User: The target is a ferredoxin from Pseudomonas, possibly one domain of it, and the binder is a 64-residue minibinder.

Target: MTATTPKRRRGRVAEDEIQSKPEWSQIPEHTRHVMLCTGPRCVQRGALPLWKVLRRELLVANRIETTDGVLLTRSHCQFPCNLGPVLTVYPDRCWYRVANAEDAQRLVREHLIEGQPVPDLLLNGQVS

Starting binder: SDSTLVEFEDLNGNDDNFLLMYKDGTAKLMIDYHTYDAEYILIKDGSVIKVEADGKKLYIILEQ

Computed backbone of the complex, before any changes:
């Protein structure tokens, strides 16, 4: 698989007929569940832009709604809010502080695609 | 580049949506936390993307 960085553009919707799908009544296939805290304290520390970065990077890497993909969820407080923005990866049981877009990009590439936890971002030194 | 990623704002002002377009006219559309397999064409001299997924249409106006 050759990873090619896509050209980036921006836009806005003019018309939208897109509808919900019946399969949204099912749990999608995934090998990992990633939860980004967007509770108030993590939002104060910049979590909302990180949500967009994670979604973009996983889409480009073909890891959304795929058999070896990532289920990405926004959560409320996962407890250690003073250490946020908090991101967790299961079943690996890795808890991370994700401070900026670069951290989020590293997590996607190194952990979620290549399977290697990112130790310098781990909370309390936990390793899966 | 073999692909173009368009970040776009929906009708409600939410701007965390994506269209990943490939040169062969296929695309992946991501809205409302879900993806669609899609096809697209460029219209209005390349300023508008017409996206079709599941027989339904979405029109995106590109920023300069």
């Amino acid at each position: 698989m050759t990873a090619t960085t896509p050209k980036r553009r921006r836009g806005r919707v003019a018309e939208d007929e897109i509808q919900s799908k019946p399969e949204w009544s099912q749990i999608p296939e995934h090998t990992r569940h990633v939860m980004l805290c967007t509770g108030p304290r993590c939002v104060q520390r910049g979590a909302l832009p990180l949500w967009k970065v994670l979604r973009r990077e996983l889409l480009v890497a073909n890891r959304i709604e795929t058999t070896d993909g990532v289920l990405l969820t926004r959560s409320h407080c996962q407890f250690p809010c003073n250490l946020g923005p908090v991101l967790t990866v299961y079943p690996d049981r890795c808890w991370y502080r994700v401070a900026n877009a670069e951290d989020a990009q590293r997590l996607v590439r190194e952990h979620l695609i290549e399977g290697q936890p990112v130790p310098d971002l781990l909370l309390n030194g936990q390793v899966s | 580049s073999d692909s173009t990623l368009v970040e776009f704002e929906d009708l409600n002002g939410n701007d965390d949506n994506f269209l990943l377009m490939y040169k062969d006219g296929t695309a992946k559309l991501m809205i409302d936390y879900h993806t669609y397999d899609a096809e697209y064409i460029l219209i209005k001299d390349g300023s508008v993307i017409k996206v079709e997924a599941d027989g339904k249409k979405l029109y995106i106006i590109l920023e300069q």

What is the site like?

Expert: The target offers an extended stretch from Lys7 to Ile18, arginine-rich at first and acidic later, which pairs with binder strands 1 and 6. A helical face bearing Trp51, Lys52, Arg55 and Leu59 adjoins it. All structures and binding outcomes here come from a computer model assessing predicted interfaces, not from measurement. Changed residues are always the binder's, and their contact partners the target's. Each variant is built on the best design so far, the template.

User: What comes of Asp16 to Tyr, Ile31 to Tyr and Lys57 to Ile? Binder Asp16 touches Trp51, Lys52 and Arg55, Ile31 meets Ile18, and Lys57 pairs with Glu17.

Expert: The variant scores about level with the template, which stays. Tyr16 rests against Trp51, Tyr31 hydrogen-bonds to target Asp16, and Ile57 keeps the backbone pairing. New contacts may simply offset lost ones.

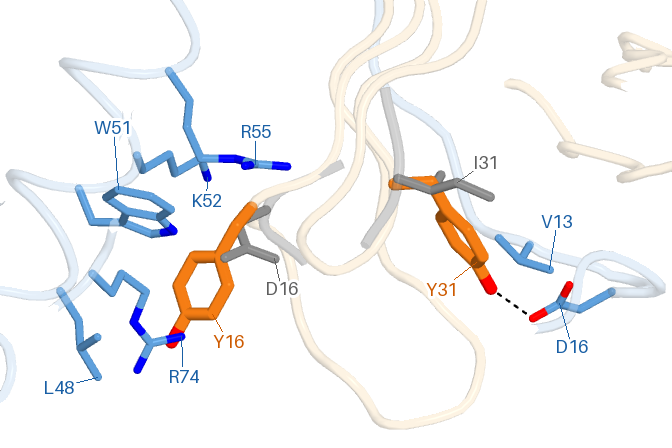
Asp16 to Tyr and Ile31 to Tyr near target Trp51 and Asp16, with old side chains gray, new ones orange and target residues blue. Each close-up shows one of several predicted models, with close polar atoms joined by dashes; some don't hold up in repeat predictions, and the text doesn't count them.

User: And Phe18 to His, Ile31 to Val and Ile61 to Leu? Phe18 lies against Arg55, Arg56 and Leu59, Ile31 against Ile18, and Ile61 against Arg12 and Ala14.

Expert: This is a predicted loss. The binder cannot be placed reliably, so any reason is tentative, but histidine may be too polar for the patch around Leu59.

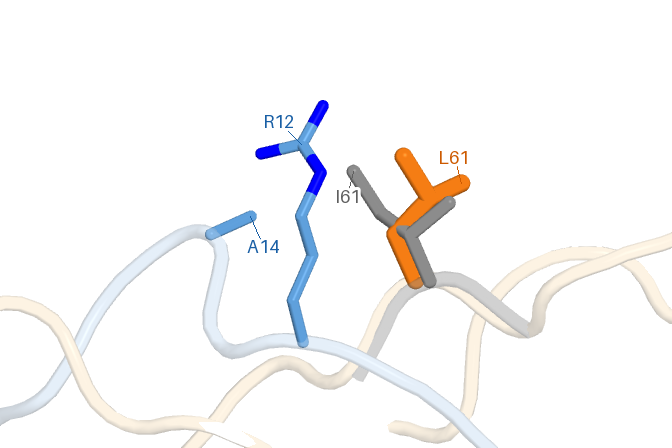
Ile61 to Leu beside target Arg12 and Ala14.

User: What about Ser3 to Gly, Glu7 to Gln and Lys28 to Ala? Ser3 pairs with Lys7, Glu7 forms salt bridges with Arg10 and Lys52, and Lys28 touches Leu59 and Asn62.

Expert: It scores below the template, with its position uncertain. Removing a negative charge among basic target residues plausibly contributes.

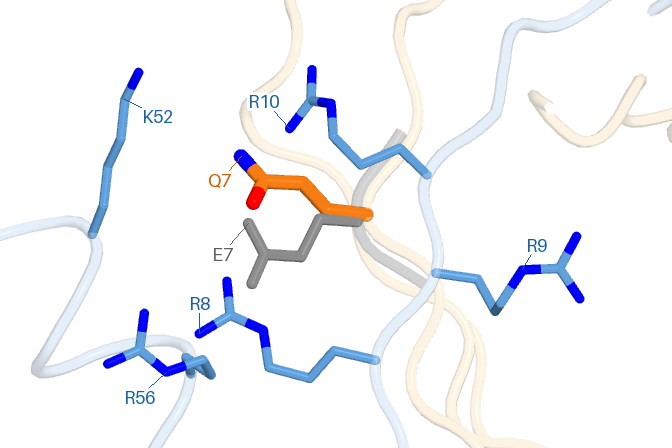
Glu7 to Gln among target Arg8, Arg10 and Lys52.

User: Take Phe18 to Lys, Leu62 to Asn and Glu63 to Asp. Phe18 covers the helix, Leu62 touches Arg9, and Glu63 bridges to Arg10.

Expert: The modelled interface deteriorates, and no dependable arrangement emerges. Lysine could be repelled by Arg55 and Arg56, while aspartate may fall short of Arg10.

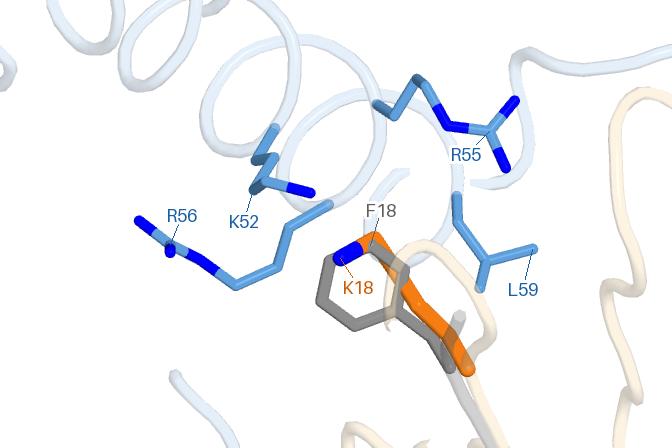
Phe18 to Lys near target Arg55, Arg56 and Leu59.

User: How do Leu5 to Asn, Val6 to Asn and Leu62 to Tyr fare? Leu5 sits against Pro6, Arg56 and Val60, Val6 against Arg9 and Arg10, and Leu62 against Arg9.

Expert: They bring a large predicted loss and leave the docking unresolved. Leu5 spans the target's extended stretch and helix, a nonpolar role that asparagine probably fills poorly.

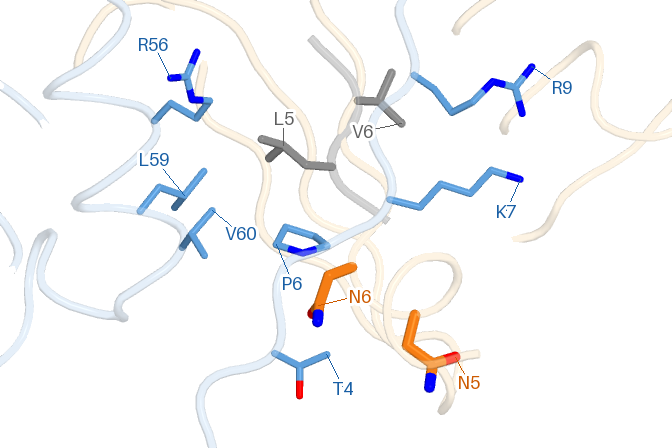
Leu5 to Asn and Val6 to Asn, overlaid on the template's pose near target Pro6, Arg9 and Val60.

User: Consider Tyr33 to Asp, Tyr59 to Lys and Ile61 to Glu. Tyr33 touches Trp51 and Arg74, Tyr59 rests on Glu15, and Ile61 on Arg12 and Ala14.

Expert: The modelled interface improves, and this becomes the template. Asp33 forms a salt bridge with Arg74, Lys59 forms one with Glu15, and Glu61 keeps the backbone pairing with Arg12. Binder Asp16 also reaches Arg74. Matching local charges likely helps, though no single change can be credited.

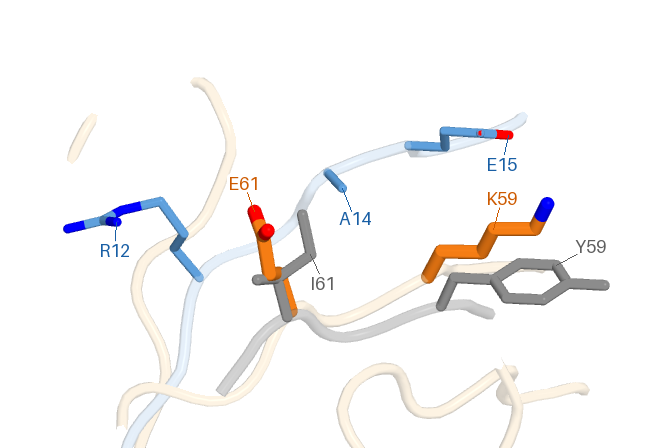
Tyr59 to Lys and Ile61 to Glu beside target Arg12, Ala14 and Glu15.

User: What of Thr4 to Gly, Asp10 to Phe and Asp54 to Leu? Binder Thr4 contacts Lys7 and Arg9, while Asp10 only grazes Val13, and Asp54 Pro22.

Expert: The variant scores far below the template and has no trustworthy placement. Glycine's flexibility may loosen strand 1.

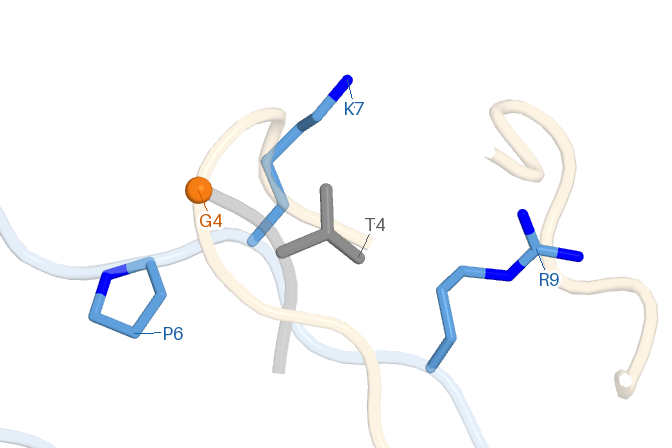
Thr4 to Gly, overlaid on the template's pose near target Lys7 and Arg9.

User: And Gly55 to Ala, Lys59 to Arg and Leu62 to Arg? Gly55 brushes Gln19 and Ser20, Lys59 bridges to Glu15, and Leu62 meets Arg9.

Expert: The predicted loss is large, and the geometry unclear. Arg62 would put like charge beside Arg9, and alanine may restrict the loop.

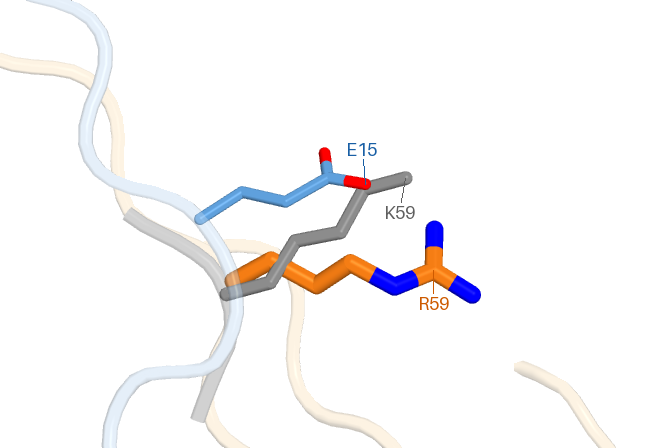
Lys59 to Arg opposite target Glu15.

User: What happens with Ser3 to Glu, Lys56 to Arg and Glu61 to His? Ser3 pairs with Lys7, Lys56 scarcely reaches target Asp16, and Glu61 contacts Arg12 and Ala14.

Expert: There is a predicted gain, and all three carry forward. Arg56 of the binder bridges to target Asp16 and lies against Ile18, while neighbouring Gly55 gains backbone hydrogen bonds to Gln19 and Ser20. Glu3 and His61 keep the earlier contacts. Arginine's reach may help anchor this region, though its effect is not isolated.

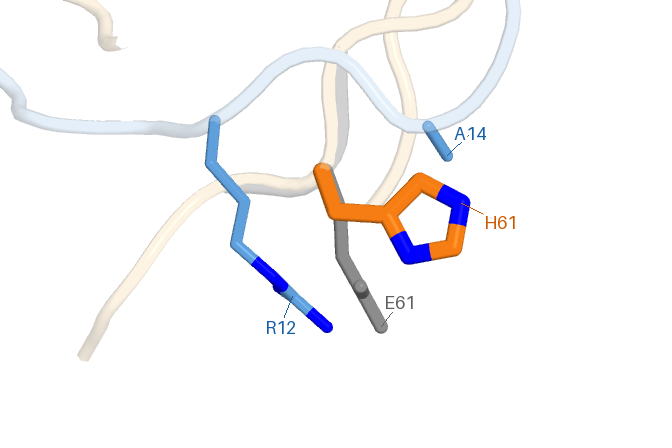
Glu61 to His beside target Arg12 and Ala14.

User: How about Phe8 to Gln, Phe18 to Tyr and Tyr36 to Arg? Phe8 covers Gly11 and Val13, Phe18 the helix, and Tyr36 Pro22 and Trp24.

Expert: The modelled interface deteriorates sharply, leaving no credible fit. Each change adds polarity at a packing contact, which may be the shared problem.

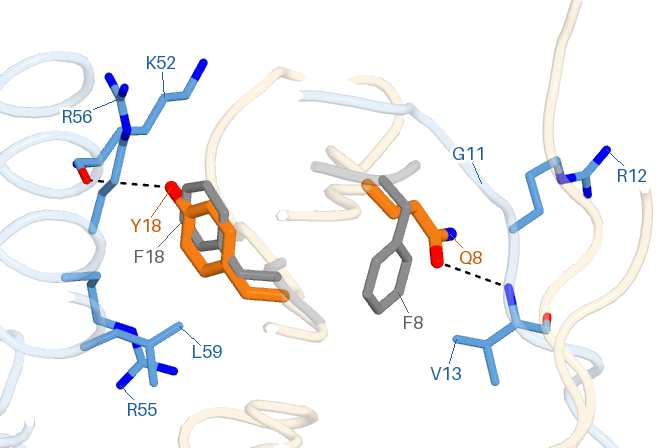
Phe18 to Tyr and Phe8 to Gln near target Val13, Arg55 and Leu59.

User: Take Phe8 to Leu, Glu9 to Ile and Glu63 to Val. Phe8 touches Gly11 and Val13, Glu9 lies along Arg12, and Glu63 along Arg10.

Expert: This scores far below the template. Its contacts are uncertain, but losing two acids beside arginines is a plausible cause.

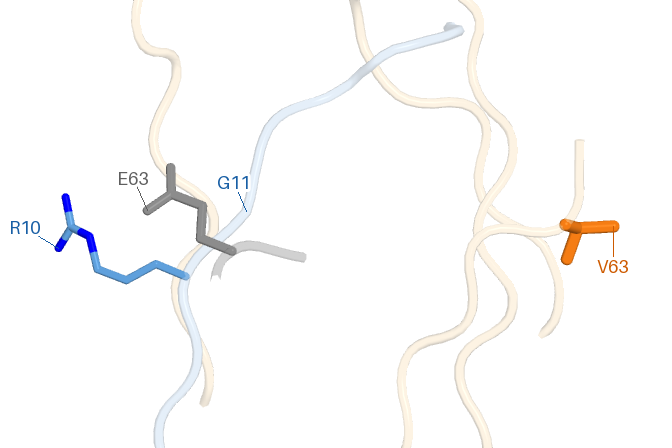
Glu63 to Val, overlaid on the template's pose near target Arg10 and Gly11.

User: And Glu9 to Gly, Gly55 to Ala and Glu63 to Gln? Through their backbones, Glu9 bonds to Gly11 and Val13, Gly55 to Gln19 and Ser20, and Glu63 to Arg9 and Arg10.

Expert: A heavy predicted loss follows, without a settled binding mode. The same acids disappear, and moving glycine from a loop to a strand may disturb both backbones.

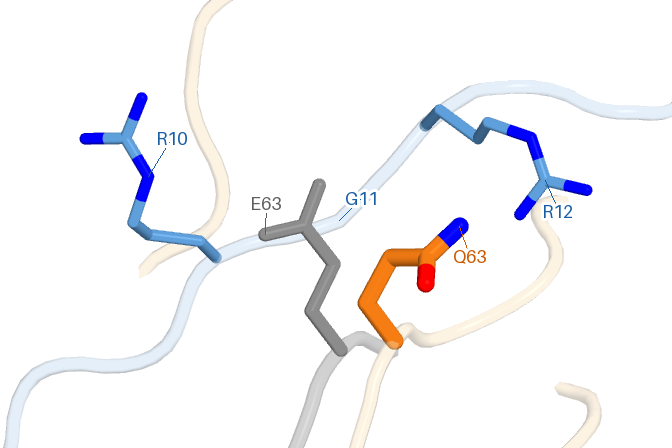
Glu63 to Gln, overlaid on the template's pose near target Arg10 and Arg12.

User: What about Glu3 to Asp, Glu7 to Asp and Glu9 to Asp? Glu3 pairs with Lys7, Glu7 bridges to Arg8, Arg10 and Lys52, and Glu9 touches Arg12.

Expert: The modelled interface deteriorates greatly. Their backbone pairing survives and Asp9 bridges to Arg10, but it leaves Arg12, and Asp7 keeps only the bridge to Arg8. Charge is unchanged, so reach, or aspartate's poorer fit in strands, probably matters.

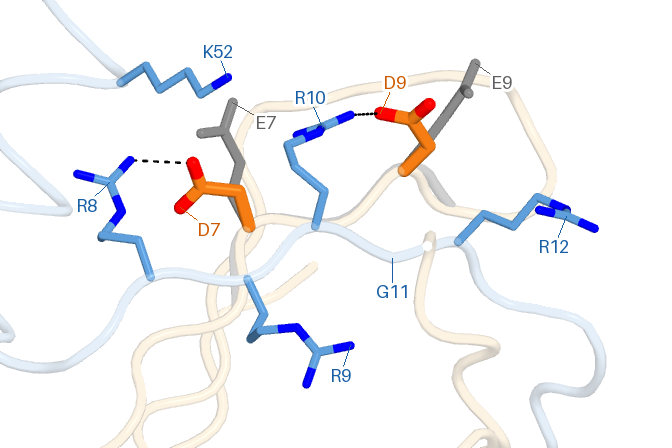
Glu7 to Asp and Glu9 to Asp among target Arg8, Arg10, Arg12 and Lys52.

User: Consider Phe8 to Leu, Asp16 to Leu and Phe18 to Met. Phe8 covers Gly11 and Val13, binder Asp16 contacts Trp51, Lys52, Arg55 and Arg74, and Phe18 meets Arg55, Arg56 and Leu59.

Expert: The variant scores above the template and replaces it. Leu16 settles against Leu48 and Lys52, Met18 keeps phenylalanine's partners, and Leu8 makes only faint contact, while binder Ile60 reaches Val13. Better nonpolar fit may outweigh the salt bridges lost to Arg74 and, from binder Asp15, to Lys52.

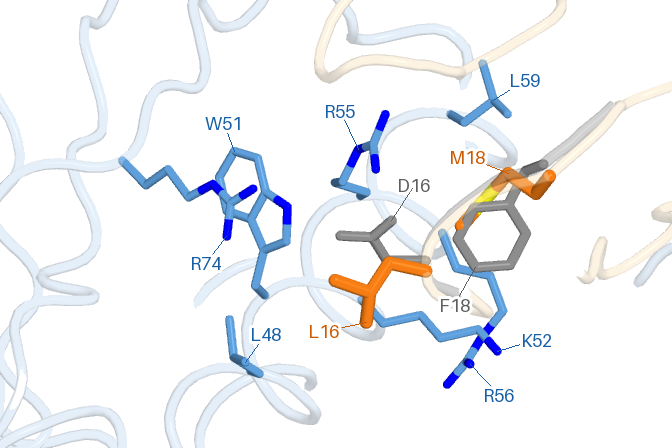
Asp16 to Leu and Phe18 to Met against target Leu48, Lys52, Arg55 and Leu59.

User: How do Leu8 to Phe, Lys28 to Arg and Lys57 to Ile fare? Leu8 skims Gly11 and Val13, Lys28 rests on Leu59, and Lys57 pairs with Glu17.

Expert: They give a predicted loss. Phe8 regains its packing, Arg28 bonds to the Ile64 backbone, and Ile57 adds contact with Glu17. Binder Ile60 loses Val13 and Asp54 loses Pro22, but the contacts do not clearly explain the result.

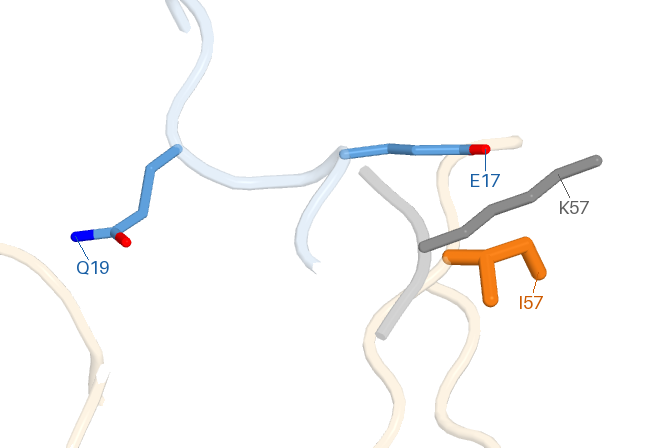
Lys57 to Ile beside target Glu17 and Gln19.

User: And Leu16 to Tyr with Lys28 to Arg and Lys57 to Ile? Leu16 touches Leu48 and Lys52, and the lysines meet Leu59 and Glu17.

Expert: It scores far below the template and cannot be positioned with confidence. Tyrosine may fit less well than leucine, even though an earlier variant with it in place of aspartate scores level.

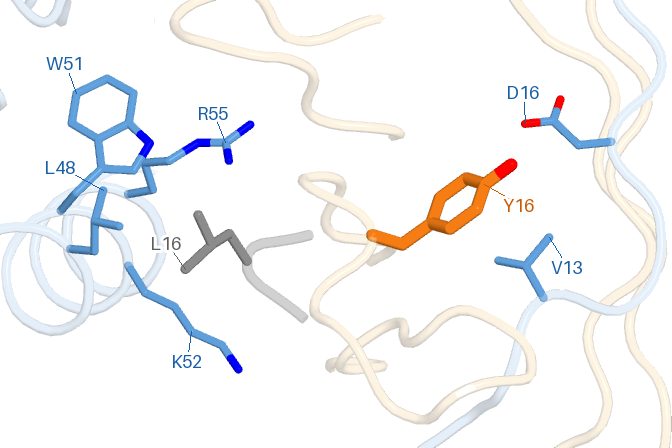
Leu16 to Tyr, overlaid on the template's pose near target Leu48, Trp51 and Lys52.

User: What of Asp10 to Phe, Met30 to Glu and His34 to Arg? Asp10 grazes Val13, Met30 sits among Arg55, Leu59 and Ile64, and His34 against Trp24.

Expert: The predicted loss is severe, and the complex ill-defined. Putting a charge against Leu59 and Ile64 could be costly.

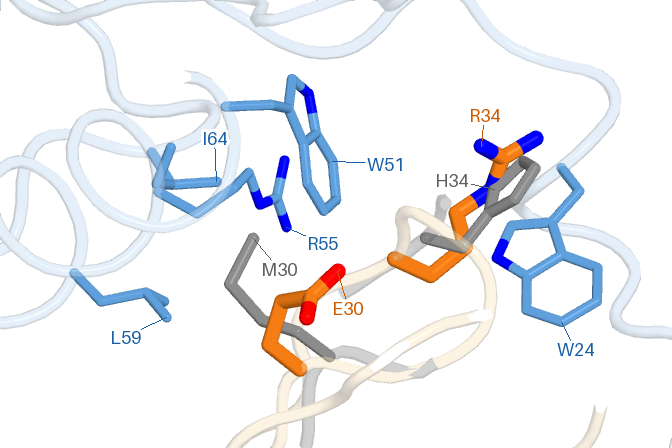
Met30 to Glu and His34 to Arg near target Trp24, Leu59 and Ile64.

User: Take Gly55 to Tyr, Arg56 to Ile and Ile60 to Trp. Gly55 bonds to Gln19 and Ser20, binder Arg56 contacts target Asp16 and Ile18, and Ile60 meets Gly11 and Val13.

Expert: The modelled interface deteriorates markedly, with no reliable structure to inspect. Isoleucine cannot keep the salt bridge, and the bulky rings may crowd the paired backbones.

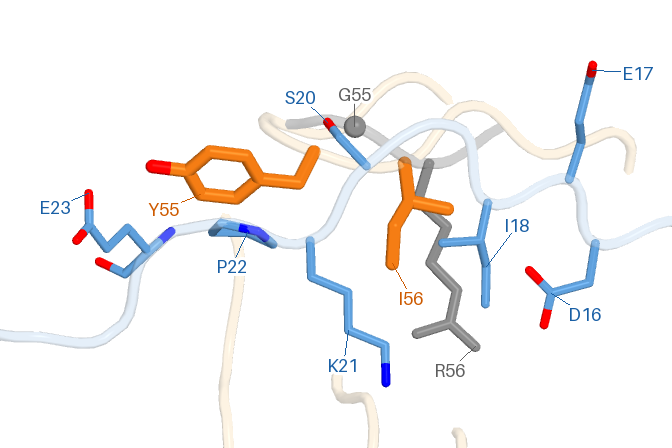
Gly55 to Tyr and Arg56 to Ile, overlaid on the template's pose near target Asp16, Ile18 and Ser20.

User: Which design comes out best?

Expert: The template combining Ser3 to Glu, Phe8 to Leu, Asp16 to Leu, Phe18 to Met, Tyr33 to Asp, Lys56 to Arg, Tyr59 to Lys and Ile61 to His. It scores far above the start, with a confidently predicted interface.

Final binder: SDETLVELEDLNGNDLNMLLMYKDGTAKLMIDDHTYDAEYILIKDGSVIKVEADGRKLKIHLEQ

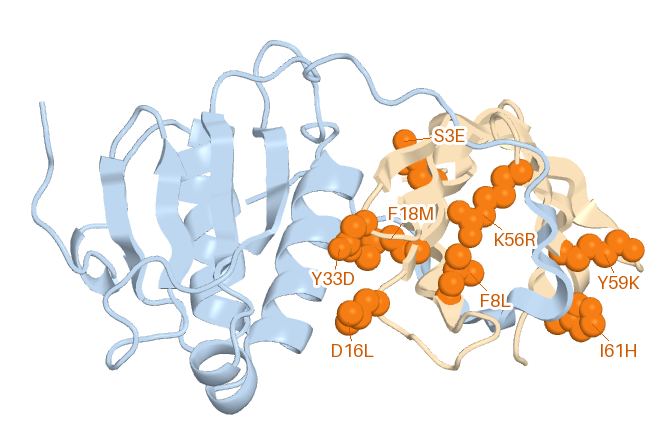
The final complex, with the target pale blue, the binder pale orange and side chains that differ from the start as orange spheres.

User: What does this target want from a binder?

Expert: The predictions favor backbone pairing through binder strands 1 and 6, supported by locally matched charges. That means long acidic side chains at binder positions 7, 9 and 63 along the arginine-rich stretch, Asp33 facing target Arg74, and Lys59 and Arg56 facing target Glu15 and Asp16. They also favor nonpolar side chains against the helical face, as with binder Leu5, Leu16, Met18 and Met30, along with Leu62 against target Arg9 and glycine at loop position 55.

They disfavor shortening or neutralizing those glutamates, adding polarity at positions 5, 18, 30 or 62, putting glycine in strand 1, and enlarging Gly55. Because the changes come in groups, each single-position preference remains an inference.